Acylphosphatase from Bacteria posed a mixed chemical problem: a binder had to cover an exposed loop, with its aromatic ring and open backbone, while accommodating the polar and charged groups around it. All binding outcomes described here came from structure prediction, so they and the structures were computed rather than measured.

Target sequence: MRDRAARRGLISGRVQGVYYRESTRQQAQRLGVTGWVRNLADGRVECHLEGSVEALTHMERWLWQGPTAAQVTGVVLEEVACEGLTDFQVRRKDA

Starting minibinder, 90 residues: QYSPEEIEALYTYETAKYVARKIRNGGDNGDIEPEVVEATRAFLAALAEVGVDSQDALDALSDRQILRAFRAVLASPSRRRAYEAFLEAV

The site centred on target loop residues G17, V18 and Y19, followed by a helix bearing R21, E22, R25 and Q26. R14, P67, T68, A69, V90 and R92 lay in the target's surrounding loops.

In the starting model, binder helix 1 placed Y11 against target R14, T15 against target G17 and V18, and Y18, V19 and K22 around target Y19. The binder's D31 and E33, in a loop, and E35 and V36, in helix 2, reached target R25, E22, R92 and Y19, respectively. Its last residues, E88, A89 and V90, made backbone hydrogen bonds to target R21, R92 and Y19. Each round mutated the reference, meaning the best design so far, and was compared with it.

In round 1, the E88->Y variant was predicted to perform worse than the reference. In binder helix 5, E88 had hydrogen-bonded through its backbone to target R21. The variant could not be placed reliably, so its contacts were unknown, but losing a negative charge near the target's arginines may have mattered.

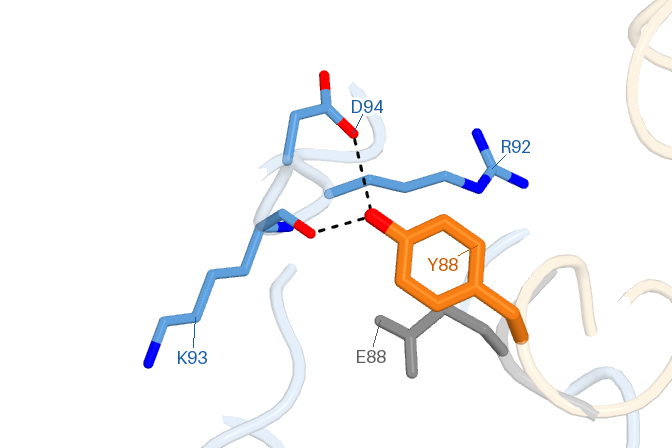
E88->Y, with the old side chain in gray, the new one in orange, and target R92, K93 and D94 in blue. Each close-up shows one of several predicted models, with close polar atoms joined by dashes; the text counts only contacts that most of the models share.

Round 2 tried Y18->K, which fell far short of the reference in the prediction. The tyrosine in binder helix 1 had rested against target Y19, and the lysine variant had no dependable binding pose. A positive charge may have suited this spot poorly, particularly with the ring contact gone.

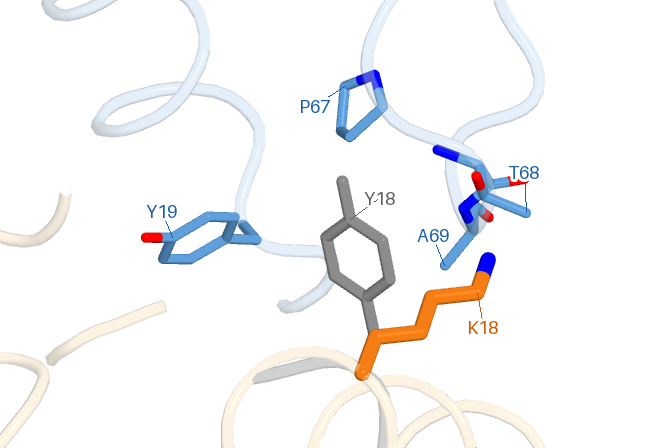
Y18->K laid onto the earlier design's pose, with target Y19, P67, T68 and A69.

D56->E, in round 3, was predicted to be affinity-neutral. This position in binder helix 3 made no consistent contact with the target as either acid, so the extra methylene presumably had little to act on.

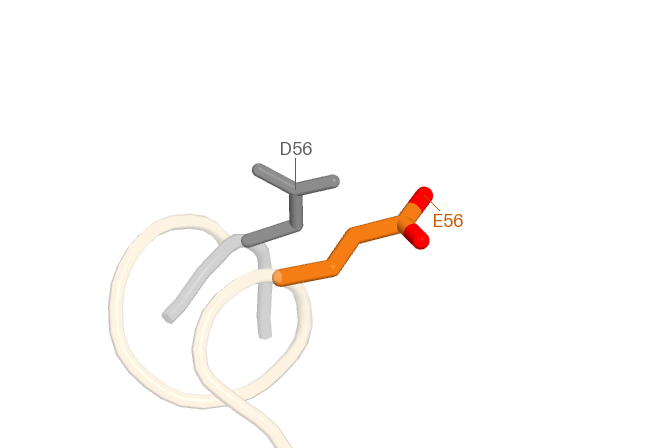
D56->E, with no target residue close enough to be drawn.

With Y11->I in round 4, the binder's modelled hold on the target tightened, and the variant became the reference. Both side chains lay against target R14 from helix 1. A compact aliphatic group may have fitted the arginine's hydrocarbon stem better, although the contacts alone did not explain the gain.

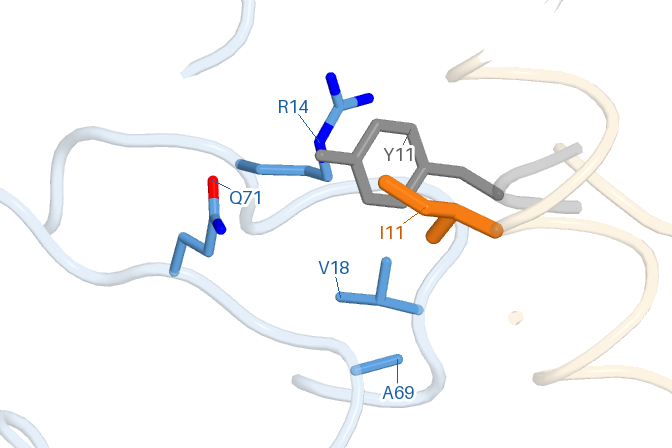
Y11->I, with target R14, V18, A69 and Q71.

In round 5, predicted binding under E88->Q was impaired. Glutamine kept the backbone hydrogen bond to target R21, but binder E33 lost its own to target E22. Because the amide is close to glutamate in shape, the result suggested that the charge at position 88 was useful.

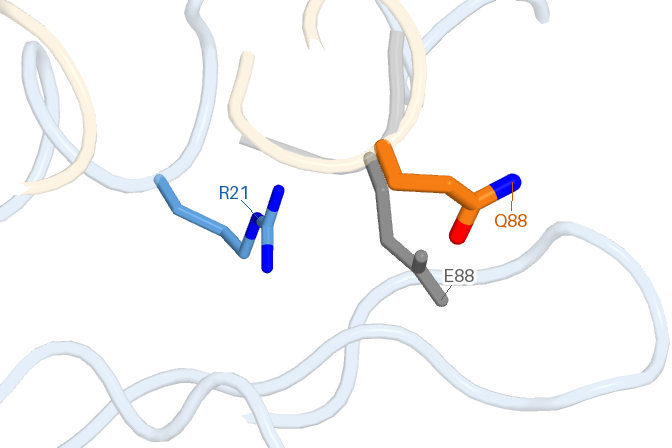
E88->Q, with target R21.

The Y18->W variant of round 6 was computed to perform worse than the reference. Tryptophan still lay against target Y19 and also reached target P67. The wider contact brought no benefit, suggesting that more aromatic surface was not what this part of the site needed.

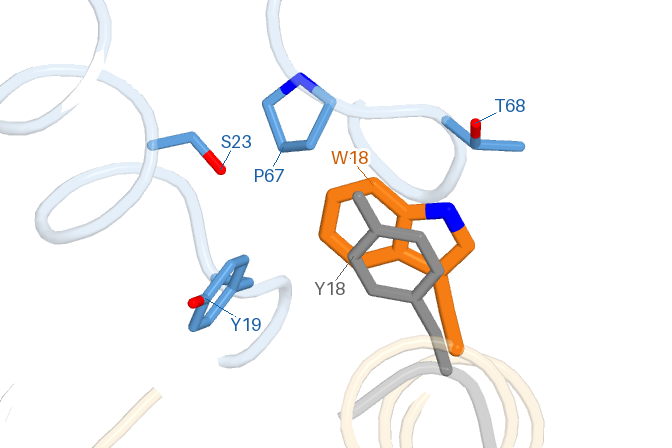
Y18->W, with target Y19, S23, P67 and T68.

Round 7 tried D31->W, which roughly matched the reference in the prediction. The binder's loop aspartate had formed a salt bridge and a backbone hydrogen bond with target R25. Tryptophan leaned against that arginine instead, and binder E33 lost its backbone bond to target E22. The new packing may have offset the polar losses, but D31 was retained.

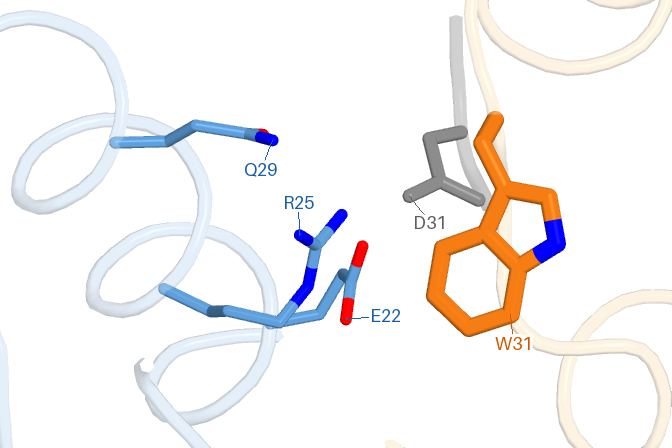
D31->W, with target E22, R25 and Q29.

A89->Y, in round 8, was modelled as affinity-neutral. The alanine in binder helix 5 had made backbone hydrogen bonds to target R21 and R92. Tyrosine kept only the bond to R92 and added packing against it, while binder E35 lost its salt bridge to that arginine. The exchange appeared about even and was not carried forward.

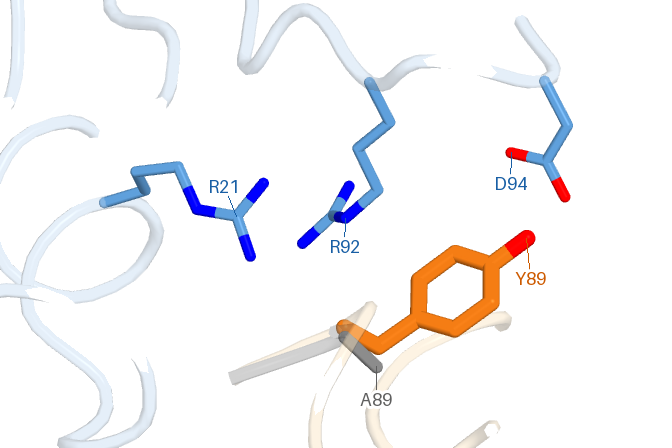
A89->Y, with target R21, R92 and D94.

With E8->D in round 9, the expected hold on the target was essentially unchanged. Although position 8 belonged to binder helix 1, neither acid engaged the target steadily, and shortening the side chain preserved its charge.

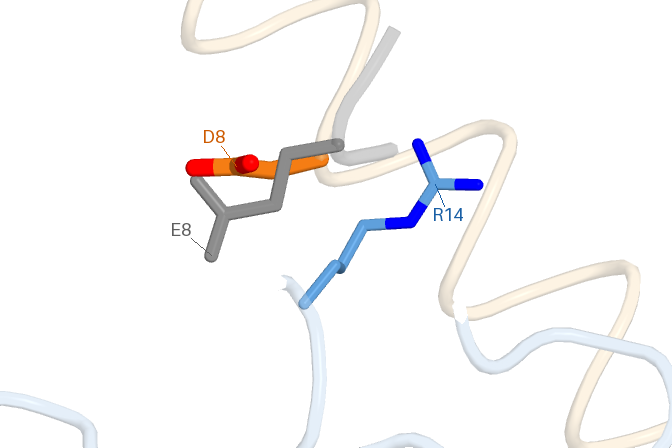
E8->D, with target R14.

In round 10, predicted binding under I32->W was severely impaired. The binder's loop isoleucine had only grazed target Y19, E22, R25 and Q26, yet the variant yielded no trustworthy complex. There may have been too little room for an indole among those neighbours: light contact need not mean free space.

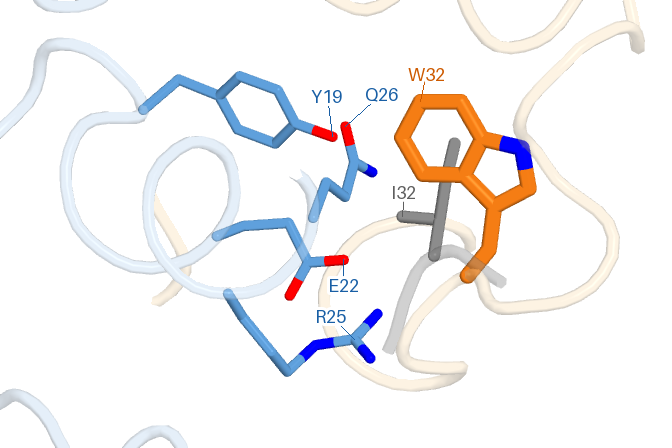
I32->W, with target Y19, E22, R25 and Q26.

The L87->T variant of round 11 was predicted to perform on par with the reference. From binder helix 5, leucine and threonine alike only brushed target G17. So marginal a contact apparently tolerated a smaller, more polar side chain, and L87 stayed.

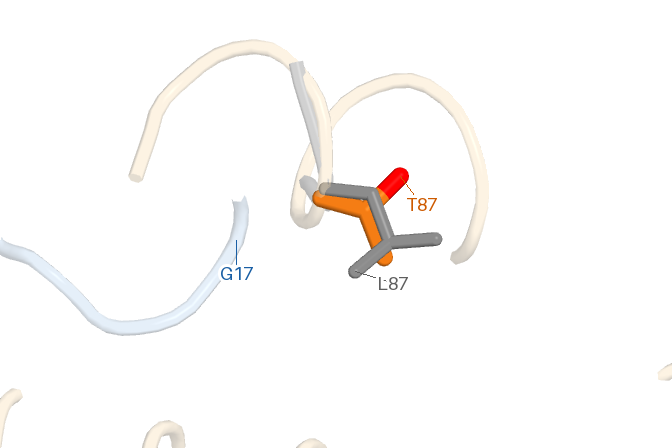
L87->T, with target G17.

Round 12 tried V90->D, which ranked far below the reference in the prediction. The binder's terminal valine had nestled against target G17 and Y19, with backbone-to-backbone hydrogen bonds to target Y19 and Y20. No reliable pose emerged for the variant. Burying a carboxylate in place of a hydrophobic group was probably costly and may have disrupted that backbone pairing.

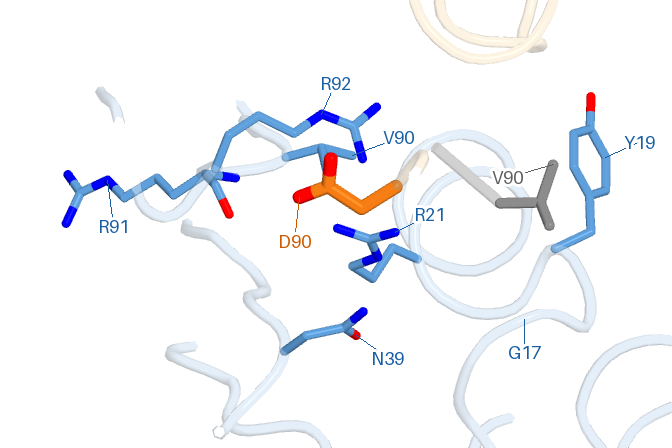
V90->D laid onto the earlier design's pose, with target G17, Y19, R21, N39, V90, R91 and R92.

T15->L, in round 13, was predicted to reduce affinity. Threonine in binder helix 1 had sat against target V18, and leucine touched both V18 and Y19 of the target. However, binder I11 lost contact with target R14, and binder K22 with target Y19. The larger side chain may have pushed its neighbours out of position.

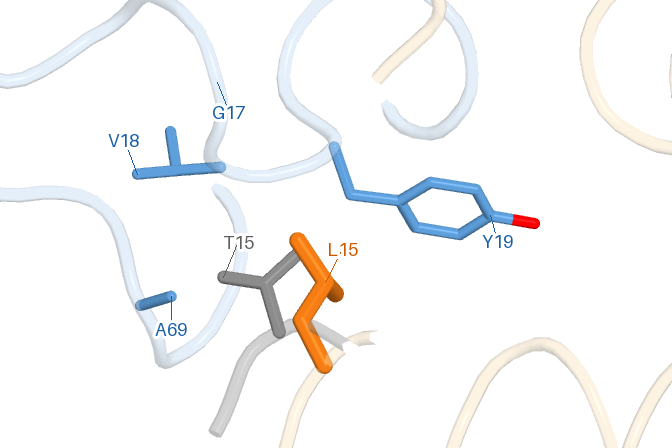
T15->L, with target G17, V18, Y19 and A69.

With E88->G in round 14, the modelled hold loosened. The backbone hydrogen bond to target R21 survived, so it could not account for the difference. Glycine tends to destabilize helices, but the tyrosine, glutamine and glycine variants all lacked the carboxylate, making lost charge the simplest shared explanation.

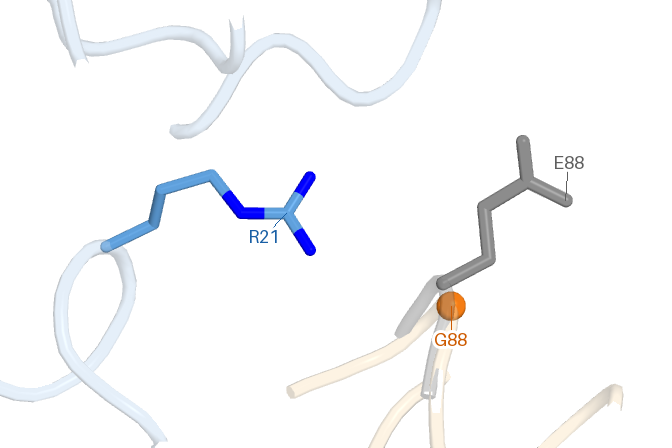
E88->G, with target R21.

In round 15, computed binding under V19->M was greatly impaired. Valine in binder helix 1 had pressed against target Y19, whereas the methionine variant could not be positioned with confidence. The longer chain may have crowded the target's ring where a short, branched one fitted.

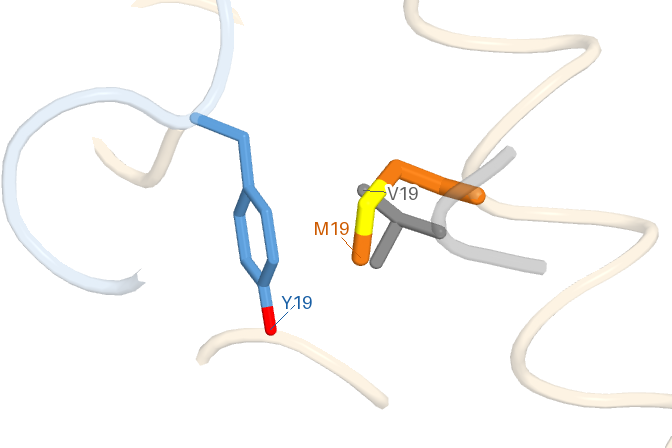
Binder V19->M, with target Y19.

The K22->D variant of round 16 was predicted to perform far better than the reference and replaced it, carrying I11 along. Lysine in binder helix 1 had simply lain against target Y19. Aspartate kept that contact and hydrogen-bonded to target Y19 and Q26, while binder I32 settled against target E22. A short hydrogen-bond acceptor seemed to suit these polar side chains, and the charge reversal may also have helped at an arginine-rich site.

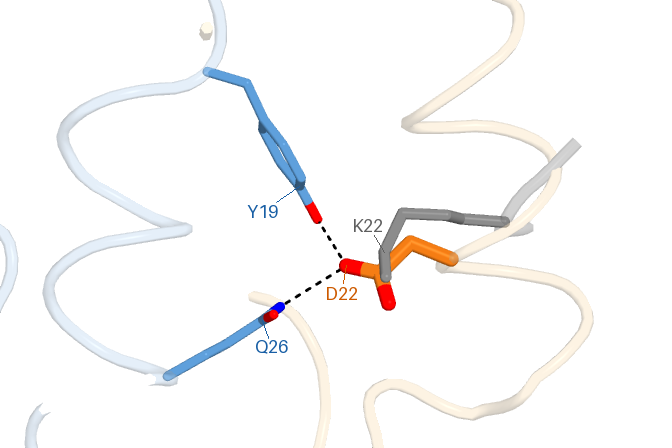
K22->D, with target Y19 and Q26.

Round 17 tried Y18->E, which outperformed the reference in the prediction and was carried forward. Glutamate preserved the contact with target Y19 and also reached target T68, hydrogen-bonding to its side chain and backbone. Binder D22 lost its bond to target Q26, apparently an affordable cost. Given the earlier lysine and tryptophan results, position 18 seemed to favor an acidic acceptor over positive charge or bulk.

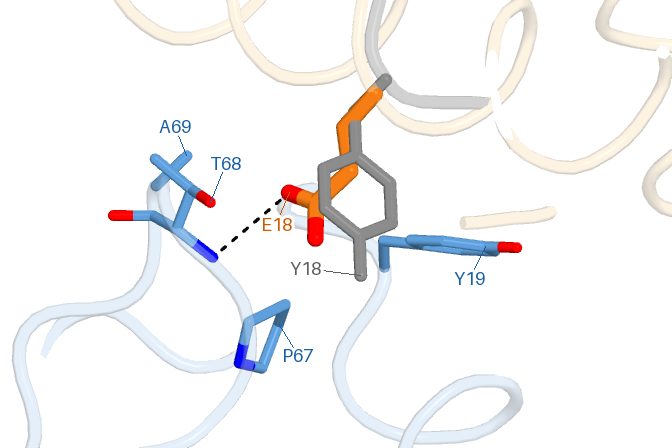
Y18->E, with target Y19, P67, T68 and A69.

E33->W, in round 18, was computed to be affinity-reducing. The binder's loop glutamate had sat near the like charge of target E22, but also formed a salt bridge with target R92. Tryptophan removed both features while keeping the backbone bond to target E22. Binder E18 also lost a hydrogen bond to target T68, and binder A89 its backbone bond to target R92. These losses probably outweighed any relief from repulsion.

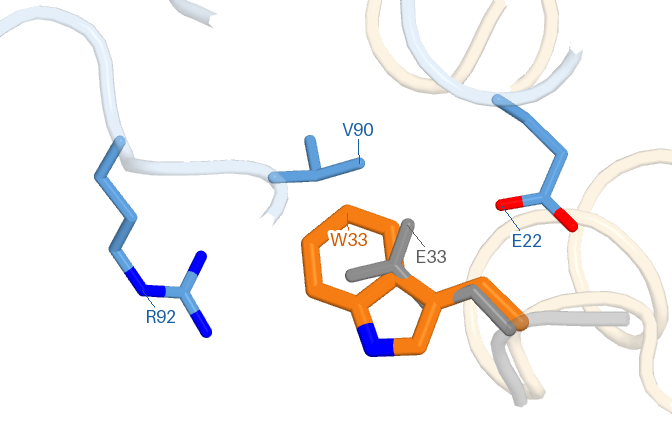
E33->W, with target E22, V90 and R92.

With E14->K in round 19, the predicted hold stayed about the same. Glutamate in binder helix 1 had rested on target T68, and lysine touched both T68 and A69. This contact seemed indifferent to the sign of the charge, and E14 was kept.

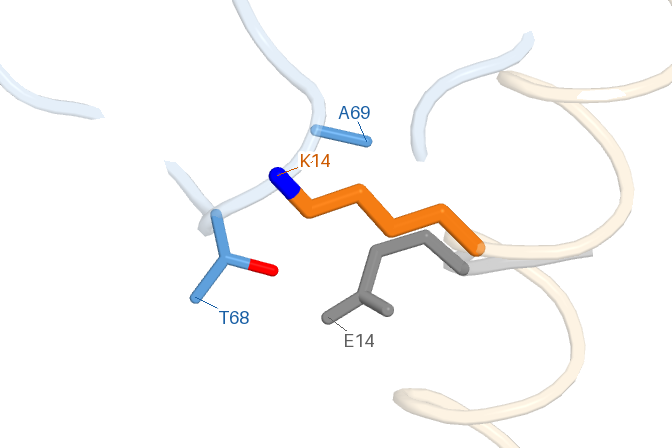
E14->K, with target T68 and A69.

The best design of the series was Y11->I + Y18->E + K22->D. It was predicted to bind far better than the start, and its interface was modelled with confidence.

Final sequence: QYSPEEIEALITYETAKEVARDIRNGGDNGDIEPEVVEATRAFLAALAEVGVDSQDALDALSDRQILRAFRAVLASPSRRRAYEAFLEAV

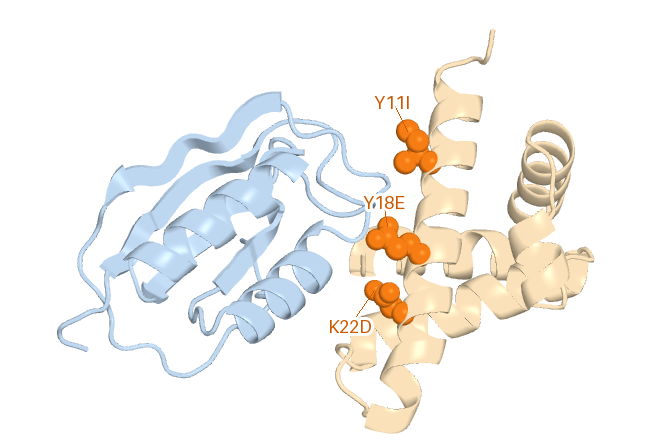
The whole final complex, with the target in pale blue, the binder in pale orange, and the side chains that differ from the start as orange spheres.

Overall, the predictions favored a binder that enclosed target Y19 with compact hydrophobic groups and well-placed acids. Binder V19, V36 and V90 supplied the hydrophobic contact, with V90 also pairing with the target's backbone. Aspartate at binder position 22 hydrogen-bonded to target Y19, and glutamate at 18 to target T68. On the same helix, isoleucine was preferred to tyrosine at 11, and threonine to leucine at 15.

Around that centre, the models favored acids near the target's arginines. Binder E33 and E35 paired with target R92, and glutamate ranked above every alternative tried at 88, where the backbone joined that of A89 in bonding to target R21 and R92. Binder positions 8, 14, 31, 56, 87 and 89 each tolerated the one replacement tested. The changes to avoid, according to the predictions, were added bulk at 15, 18, 19 or 32, lysine at 18 or 22, loss of the acid at 33 or 88, and aspartate in place of the terminal valine.